# Substitutions in a minibinder for a LIM domain protein

The target is a LIM zinc-binding domain-containing protein from Chromadorea.

Target sequence: MEHCAAAVDRRLCPHCNGSINDQVRRREIDEDAILALNRLWHPDHFICNACRRPIRQTFQVADNHPYCVHCFASKFNPKCAGCHETLIDSCLLAFDRHWHPRCFCCSTCNMPLPNGEYYVVDDKPYDRDCHWLKRLEKREHMDREKM

Starting binder sequence: QLRLYFYVRRKAVIRRPGSGRTYSAISGEVVEEVEEVRLENAPEEVFLQVGEEVVPVPRSEVERYERRFREALRAGLSEEEAERLIYEEARRAQ

Backbone model:
Amino acid sequence: MEHCAAAVDRRLCPHCNGSINDQVRRREIDEDAILALNRLWHPDHFICNACRRPIRQTFQVADNHPYCVHCFASKFNPKCAGCHETLIDSCLLAFDRHWHPRCFCCSTCNMPLPNGEYYVVDDKPYDRDCHWLKRLEKREHMDREKM
Amino acid sequence: QLRLYFYVRRKAVIRRPGSGRTYSAISGEVVEEVEEVRLENAPEEVFLQVGEEVVPVPRSEVERYERRFREALRAGLSEEEAERLIYEEARRAQ
């Protein structure tokens, strides 16, 4: 009793401040309570902070709030630099930005870049053929300036 | 201004967009941890281009090849001859 006088009562469900049965503990192989965020929760009260559904399997944490995996991704994943939609599955990293593969395109022809390989002219991405044409344009401009 | 043409090829890094710890609601234990994606240091390759031909070069050698190109021009070579000379030097060093 004295050793627990200053401690938070971890037996109380944070959602409803209700008592959790002593037999409802993870260490005792009891499936009636959720042990998360250093607290015990009634199963129906351990809910995603976004969709408000009970979390049954896996979750992530932000700002001391639990989220189901789907809502966490929707809320906290980076956004595509091309379409500004949240990235869910996979992304490319280029130019200090995140991109959907379909959104990371050649600056001339607007086709997605094969295998993520690209050529840089004036800080813009190009496929091999379009980059060649862009470099010929730059060389022609420089030649005119030498006249 | 007479110059050698160098260009850069990069490969976009493919990653999962999410990061952080995933916990089991059943056990309370961490079941997955993904490190935060860093937006830096994309791999790159530098190439010297002469006409339609290209050869990879180390980035650290670009200035040296430019200097040798200027030296060749001062020695009387045409622009095309100097470009070819440097290209062949770079290809041999590959």
């Amino acid at each position: 009793m004295e050793h627990c006088a200053a401690a938070v009562d971890r037996r109380l469900c944070p959602h409803c401040n209700g008592s959790i049965n002593d037999q409802v503990r993870r260490r005792e192989i009891d499936e009636d309570a959720i042990l998360a965020l250093n607290r015990l929760w009634h199963p129906d009260h351990f809910i995603c902070n976004a969709c408000r559904r009970p979390i049954r399997q896996t979750f992530q944490v932000a700002d001391n709030h639990p989220y189901c995996v789907h809502c966490f991704a929707s809320k906290f994943n980076p956004k595509c630099a091309g379409c500004h939609e949240t990235l869910i599955d996979s992304c490319l990293l280029a130019f200090d930005r995140h991109w959907h593969p379909r959104c990371f395109c050649c600056s001339t022809c607007n086709m997605p870049l094969p295998n993520g390989e690209y050529y840089v002219v004036d800080d813009k991405p190009y496929d091999r053929d379009c980059h060649w044409l862009k470099r010929l344009e730059k060389r022609e401009h420089m030649d005119r300036e030498k006249m | 201004q007479l110059r050698l043409y160098f260009y850069v090829r990069r490969k976009a890094v493919i990653r999962r967009p999410g990061s952080g710890r995933t916990y089991s609601a059943i056990s309370g234990e961490v079941v997955e941890e993904v490190e935060e994606v860093r937006l830096e240091n994309a791999p790159e390759e530098v190439f010297l281009q002469v006409g339609e031909e290209v050869v990879p070069v180390p980035r650290s050698e670009v200035e040296r090849y430019e200097r040798r190109f200027r030296e060749a021009l001062r020695a009387g070579l045409s622009e095309e001859e100097a470009e070819r000379l440097i290209y062949e030097e770079a290809r041999r060093a590959q």

All structures and binding outcomes here are computed predictions, not measurements.

## Design 1

In the starting binder, our first reference, R10 forms a backbone hydrogen bond with target Y118 and rests against Y118 and V120. Binder R15 pairs its backbone with target C91 and touches L93. What happens with R10H and R15I?

Predicted binding is stronger, and this design becomes the reference. H10 keeps the arginine's contacts. I15 keeps the backbone bond and now packs against target C91, as does binder P17, although binder F6, V13 and I14 lose contacts. Compact, uncharged side chains may suit these largely nonpolar patches better than arginine, but either substitution could be responsible.

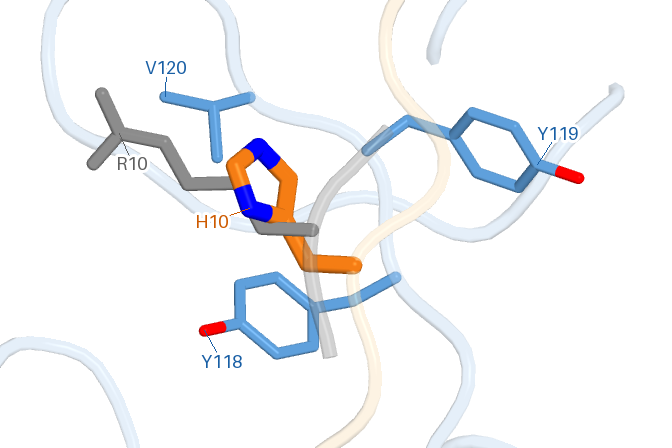
R10H beside target Y118, Y119 and V120, with the old side chain gray, the new one orange and target residues blue. Throughout, dashed lines are the polar contacts of just the one model drawn; some don't hold up in repeat predictions, and the text doesn't count them.

## Design 2

Binder Y5, in a loop, leans on target R139 and hydrogen-bonds to it. Binder A12, also in a loop, touches target L92 and shares a backbone bond with G116. How do Y5M and A12L affect the complex?

The pair is predicted to destabilize it, so the reference stands. M5 lies against target R135 and R139 without the hydrogen bond. L12 keeps its backbone bond but trades L92 for target F104, G116 and Y118. The missing polar bond or crowding at position 12 may outweigh the added packing.

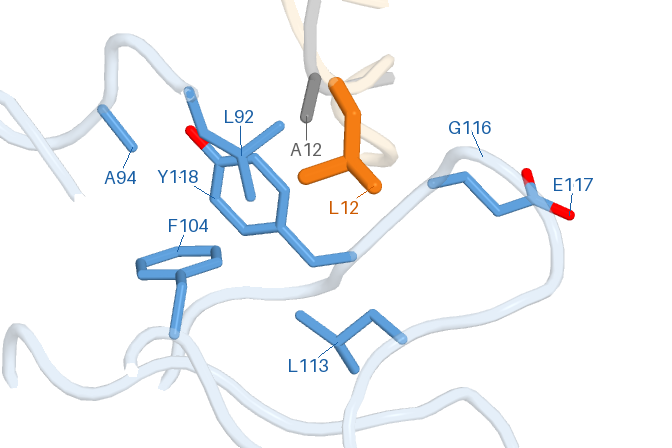
A12L among target L92, F104, G116 and Y118.

## Design 3

Binder H10 sits on a strand against target Y118 and V120, while binder S27, in a loop, only grazes target L35. What follows from H10R and S27G?

This design is predicted to bind far worse and is set aside. R10 and G27 touch the same residues as their predecessors, so the contacts do not explain the drop. Arginine's charge may be less welcome here, or glycine may loosen the loop.

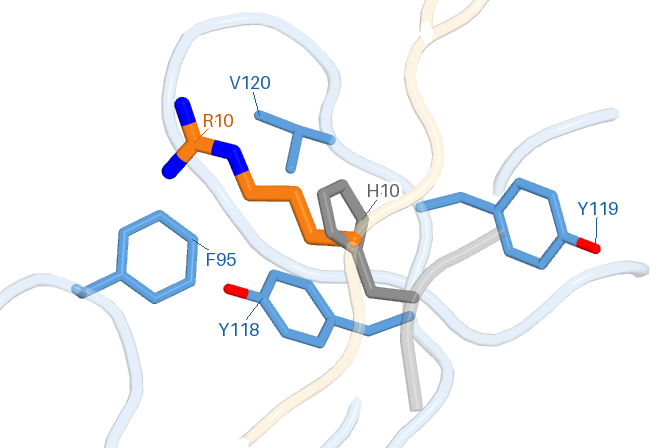
H10R near target F95, Y118, Y119 and V120.

## Design 4

Binder R9 lies along target E117 and Y119, and binder A12 touches target L92. Do R9N and A12M change the prediction?

Yes: predicted binding is much weaker, and neither is kept. N9 retains both neighbors, M12 reaches target L92, F104, L113, G116 and Y118, and binder K11 gains a salt bridge to target E117. More contact need not mean a better fit. Methionine may be too bulky, or the positive charge at position 9 may be missed beside acidic E117.

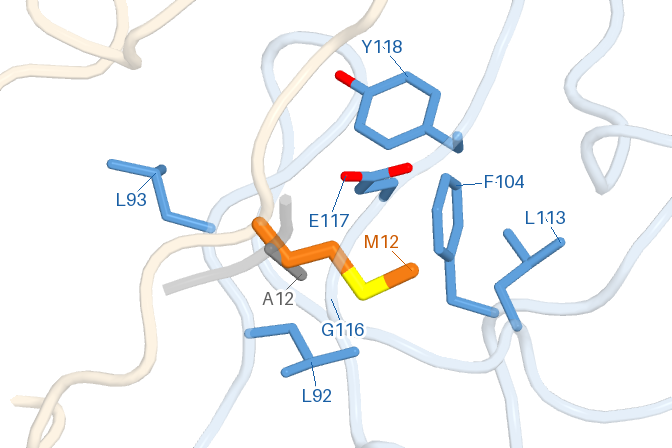
A12M with target L92, F104, L113, G116 and Y118.

## Design 5

Binder F6, on the first strand, scarcely reaches target R135. Binder A25 nestles against target I34, Q57 and F59, with backbone hydrogen bonds to L35 and Q57. What do F6N and A25P do?

They are predicted to destabilize the complex greatly, and the reference is unchanged. No reliable bound arrangement emerges, so new contacts cannot be read. Proline lacks a backbone NH, which could disrupt the bonding at position 25, while losing phenylalanine might unsettle the binder's own fold.

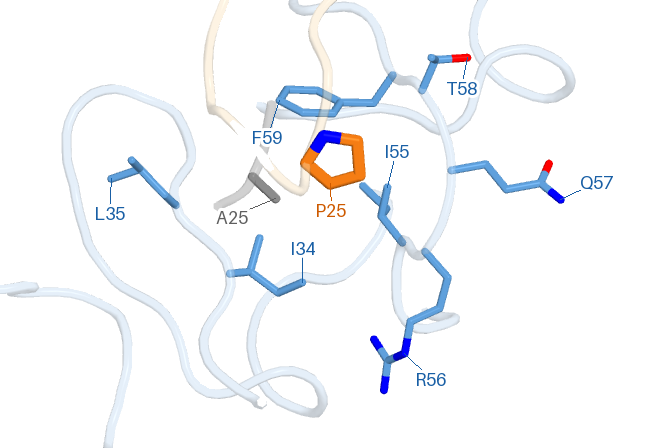
A25P near target I34, L35, Q57 and F59.

## Design 6

Binder Y5 hydrogen-bonds to target R139. Binder Y23, on the third strand, pairs its backbone with target F59 and packs against F59 and V61. How does a design with Y5L and Y23R compare?

It is predicted to bind worse and is dropped. L5 merely brushes target R135. R23 holds on to F59 but loses V61, and binder A25 loses contact with target I34. An aromatic ring probably covers this hydrophobic patch better than arginine does, though the bond lost at position 5 could also matter.

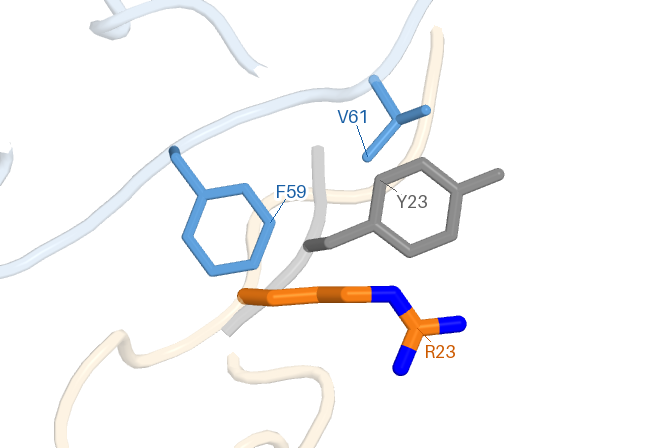
Y23R beside target F59 and V61.

## Design 7

Binder F6 is at the fringe of target R135, and binder A25 is tucked against target I34, Q57 and F59. What is the effect of F6V and A25E?

Predicted binding is far weaker, so the reference stays. The binder's placement is too uncertain to assign contacts. Glutamate would bring bulk and charge into a snug, partly nonpolar site, but the change at position 6 may contribute too.

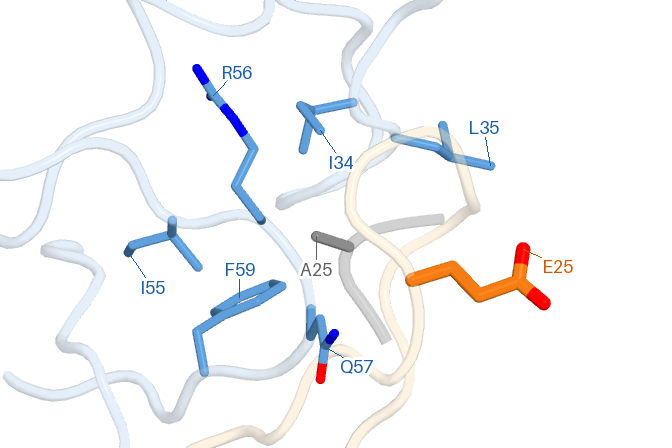
A25E, laid onto the reference's pose, near target I34, L35, Q57 and F59.

## Design 8

Binder K11 makes only glancing contact with target N115, G116 and Y118. Binder V13, on the second strand, pairs its backbone with target L93. Where do K11Y and V13I lead?

Together they are predicted to stabilize the complex, and both enter the reference. Y11 packs against target E117, I13 adds side-chain contact with L93, and binder N41 gains a hydrogen bond to the backbone of target N115. Both new residues suit strands and plausibly add packing without disturbing the backbone pairing, though their shares cannot be separated.

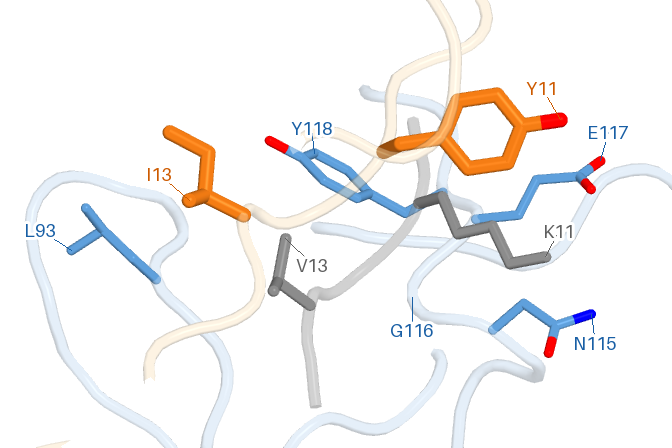
K11Y and V13I with target L93, N115, G116, E117 and Y118.

## Design 9

Binder Y23 covers target F59 and V61, and nearby binder A25 meets target I34, Q57 and F59. What comes of Y23G and A25K?

The design is predicted to bind much worse and is discarded. It has no dependable docked position. Glycine removes the ring and lysine puts a long, charged chain in place of a methyl group, so either could undo the hold around F59.

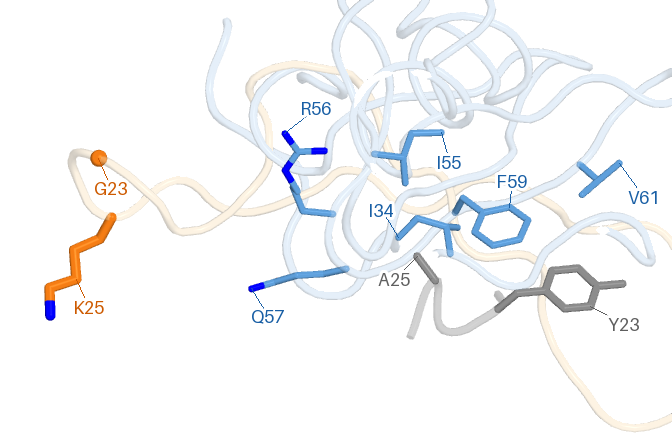
A25K and Y23G, laid onto the reference's pose, near target I34, Q57, F59 and V61.

## Design 10

In the current reference, binder Y5 rests against target R135 and R139, and binder N41, in a loop, hydrogen-bonds to the backbone of target N115. How does the binder fare with Y5D and N41I?

Predicted binding is stronger, making this the new reference. D5 forms a salt bridge with target R135, and binder Y7 now packs against that arginine too. I41 only skims target N115 and G116, and the salt bridge from binder E79 to target R139 disappears. An acid facing this basic helix is a likely source of the gain, although I41 may help in ways the contacts do not show.

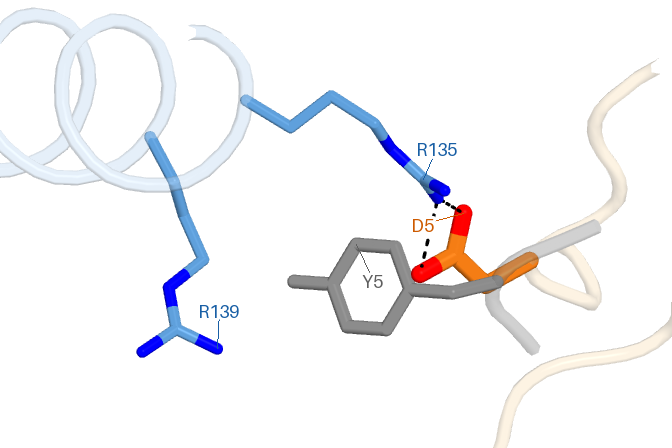
Y5D near target R135 and R139.

## Design 11

Binder H10 contacts target Y118 and V120, and binder Y23 contacts target F59 and V61. What results from H10L and Y23I?

A large destabilization of the complex is predicted, and neither carries forward. Both positions keep their backbone bonds, but L10 loses V120 and I23 loses V61. Binder A25 also gives up its backbone bond to target L35. Hydrophobicity alone seems insufficient, and the rings may span these surfaces better than branched chains.

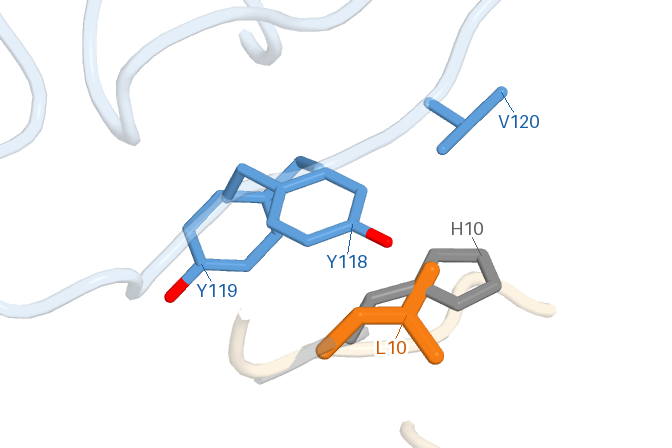
H10L beside target Y118, Y119 and V120.

## Design 12

Binder F6 hardly touches target R135, while binder R9 runs alongside target E117 and Y119. What do F6W and R9I bring?

They bring much weaker predicted binding, leaving the reference in place. W6 makes no lasting contact with the target, and I9 keeps the arginine's neighbors. The contacts offer little explanation. As in design 4, a positive charge near E117 is gone, and tryptophan may also fit poorly within the binder.

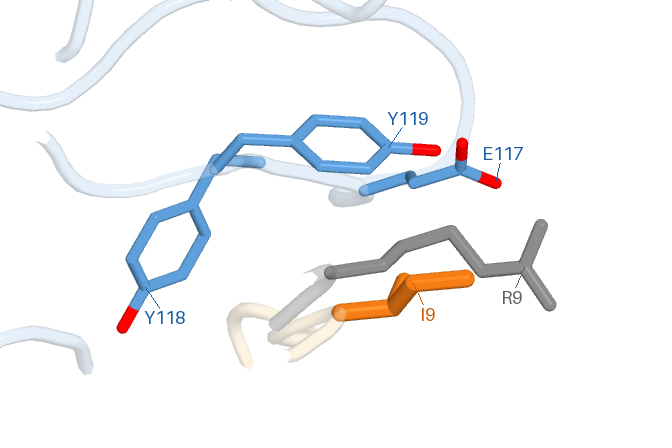
R9I with target E117, Y118 and Y119.

## Design 13

Binder D5 forms a salt bridge with target R135, and binder R21, on the third strand, lightly touches target F59 and Q60. How do D5T and R21N play out?

This design is predicted to bind far worse and is not retained. T5 has no steady partner on the target, N21 remains peripheral, and binder I15 loses its packing against target L93. The missing salt bridge is a plausible cause, consistent with design 10, though R21N may share the responsibility.

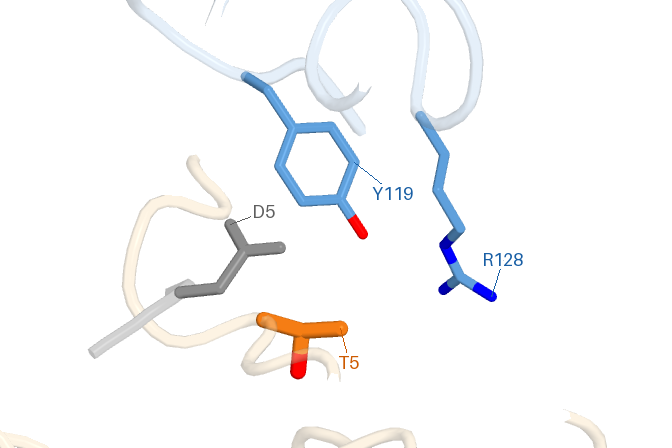
D5T near target Y119 and R128, with the reference binder laid onto the new pose.

## Design 14

Binder H10 lies against target Y118 and V120, and binder Y11 against target E117. Do H10E and Y11F shift the outcome?

Predicted binding is weaker, so the reference holds. E10 keeps Y118 but loses V120, F11 still meets E117, and binder R9 gains a salt bridge to E117. Glutamate probably suits the nonpolar surface less well than histidine, although removing the tyrosine hydroxyl could also count.

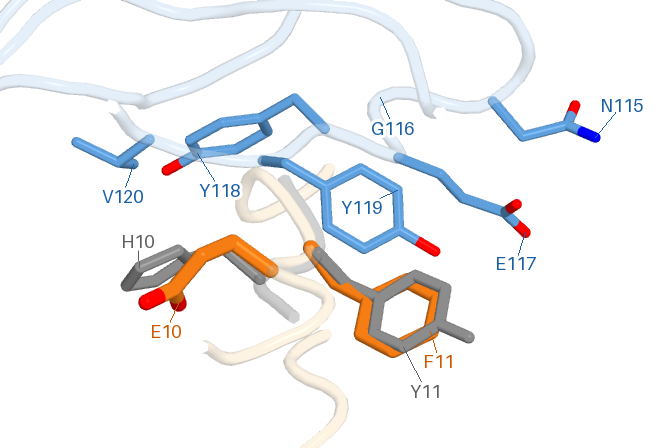
H10E and Y11F with target E117, Y118, Y119 and V120.

## Design 15

Binder H10 packs against target Y118 and V120, and binder Y23 against target F59 and V61. What happens when H10R and Y23R come together?

They are predicted to destabilize the complex severely, and both are dropped. R10 keeps the histidine's contacts, but R23 loses V61, and binder A25 loses its backbone bond to target L35. This echoes designs 3 and 6, suggesting that arginine is a poorer match than a ring at one or both sites.

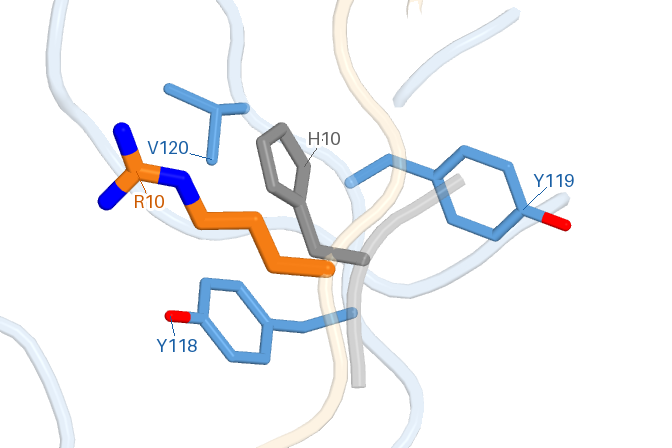
H10R beside target Y118, Y119 and V120.

## The best design and what the target favors

Design 10 is the best overall, carrying Y5D, R10H, K11Y, V13I, R15I and N41I. It is predicted to bind far better than the starting binder, and its interface is modelled with confidence.

Final binder sequence: QLRLDFYVRHYAIIIRPGSGRTYSAISGEVVEEVEEVRLEIAPEEVFLQVGEEVVPVPRSEVERYERRFREALRAGLSEEEAERLIYEEARRAQ

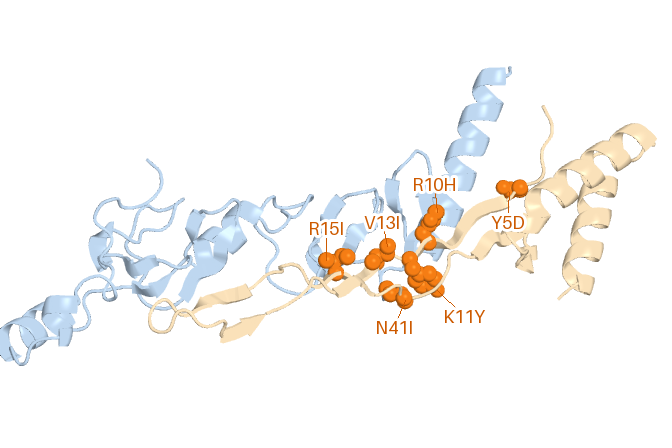
The whole final complex, with the target pale blue, the binder pale orange and the side chains that differ from the start as orange spheres.

Substitutions always came in pairs, so individual preferences remain inferences. The predictions favor a binder that pairs its backbone with the target's strands: binder position 10 with target Y118, 13 with L93, 15 with C91, and 23 with F59.

On that framework, they favor rings at binder positions 10 and 23, where histidine spans target Y118 and V120 and tyrosine spans F59 and V61. Isoleucines at 13 and 15 suit target L93 and C91, while small alanines appear to fit best at 12 and 25. Among polar contacts, the predictions favor aspartate at 5 facing target R135, with arginine at 9 and tyrosine at 11 beside target E117. Binder Y7 against target Y119, H131 and R135, and binder P17 against target P78, L87 and I88, also support the modelled interface but were never varied.

The predictions argue against enlarging binder A12 or A25, replacing the rings at 10 and 23 with charged or aliphatic side chains, and removing the charges at 5 and 9. They also favor leaving binder F6 alone: it has little contact with the target, yet every design that replaces it is predicted to bind far worse.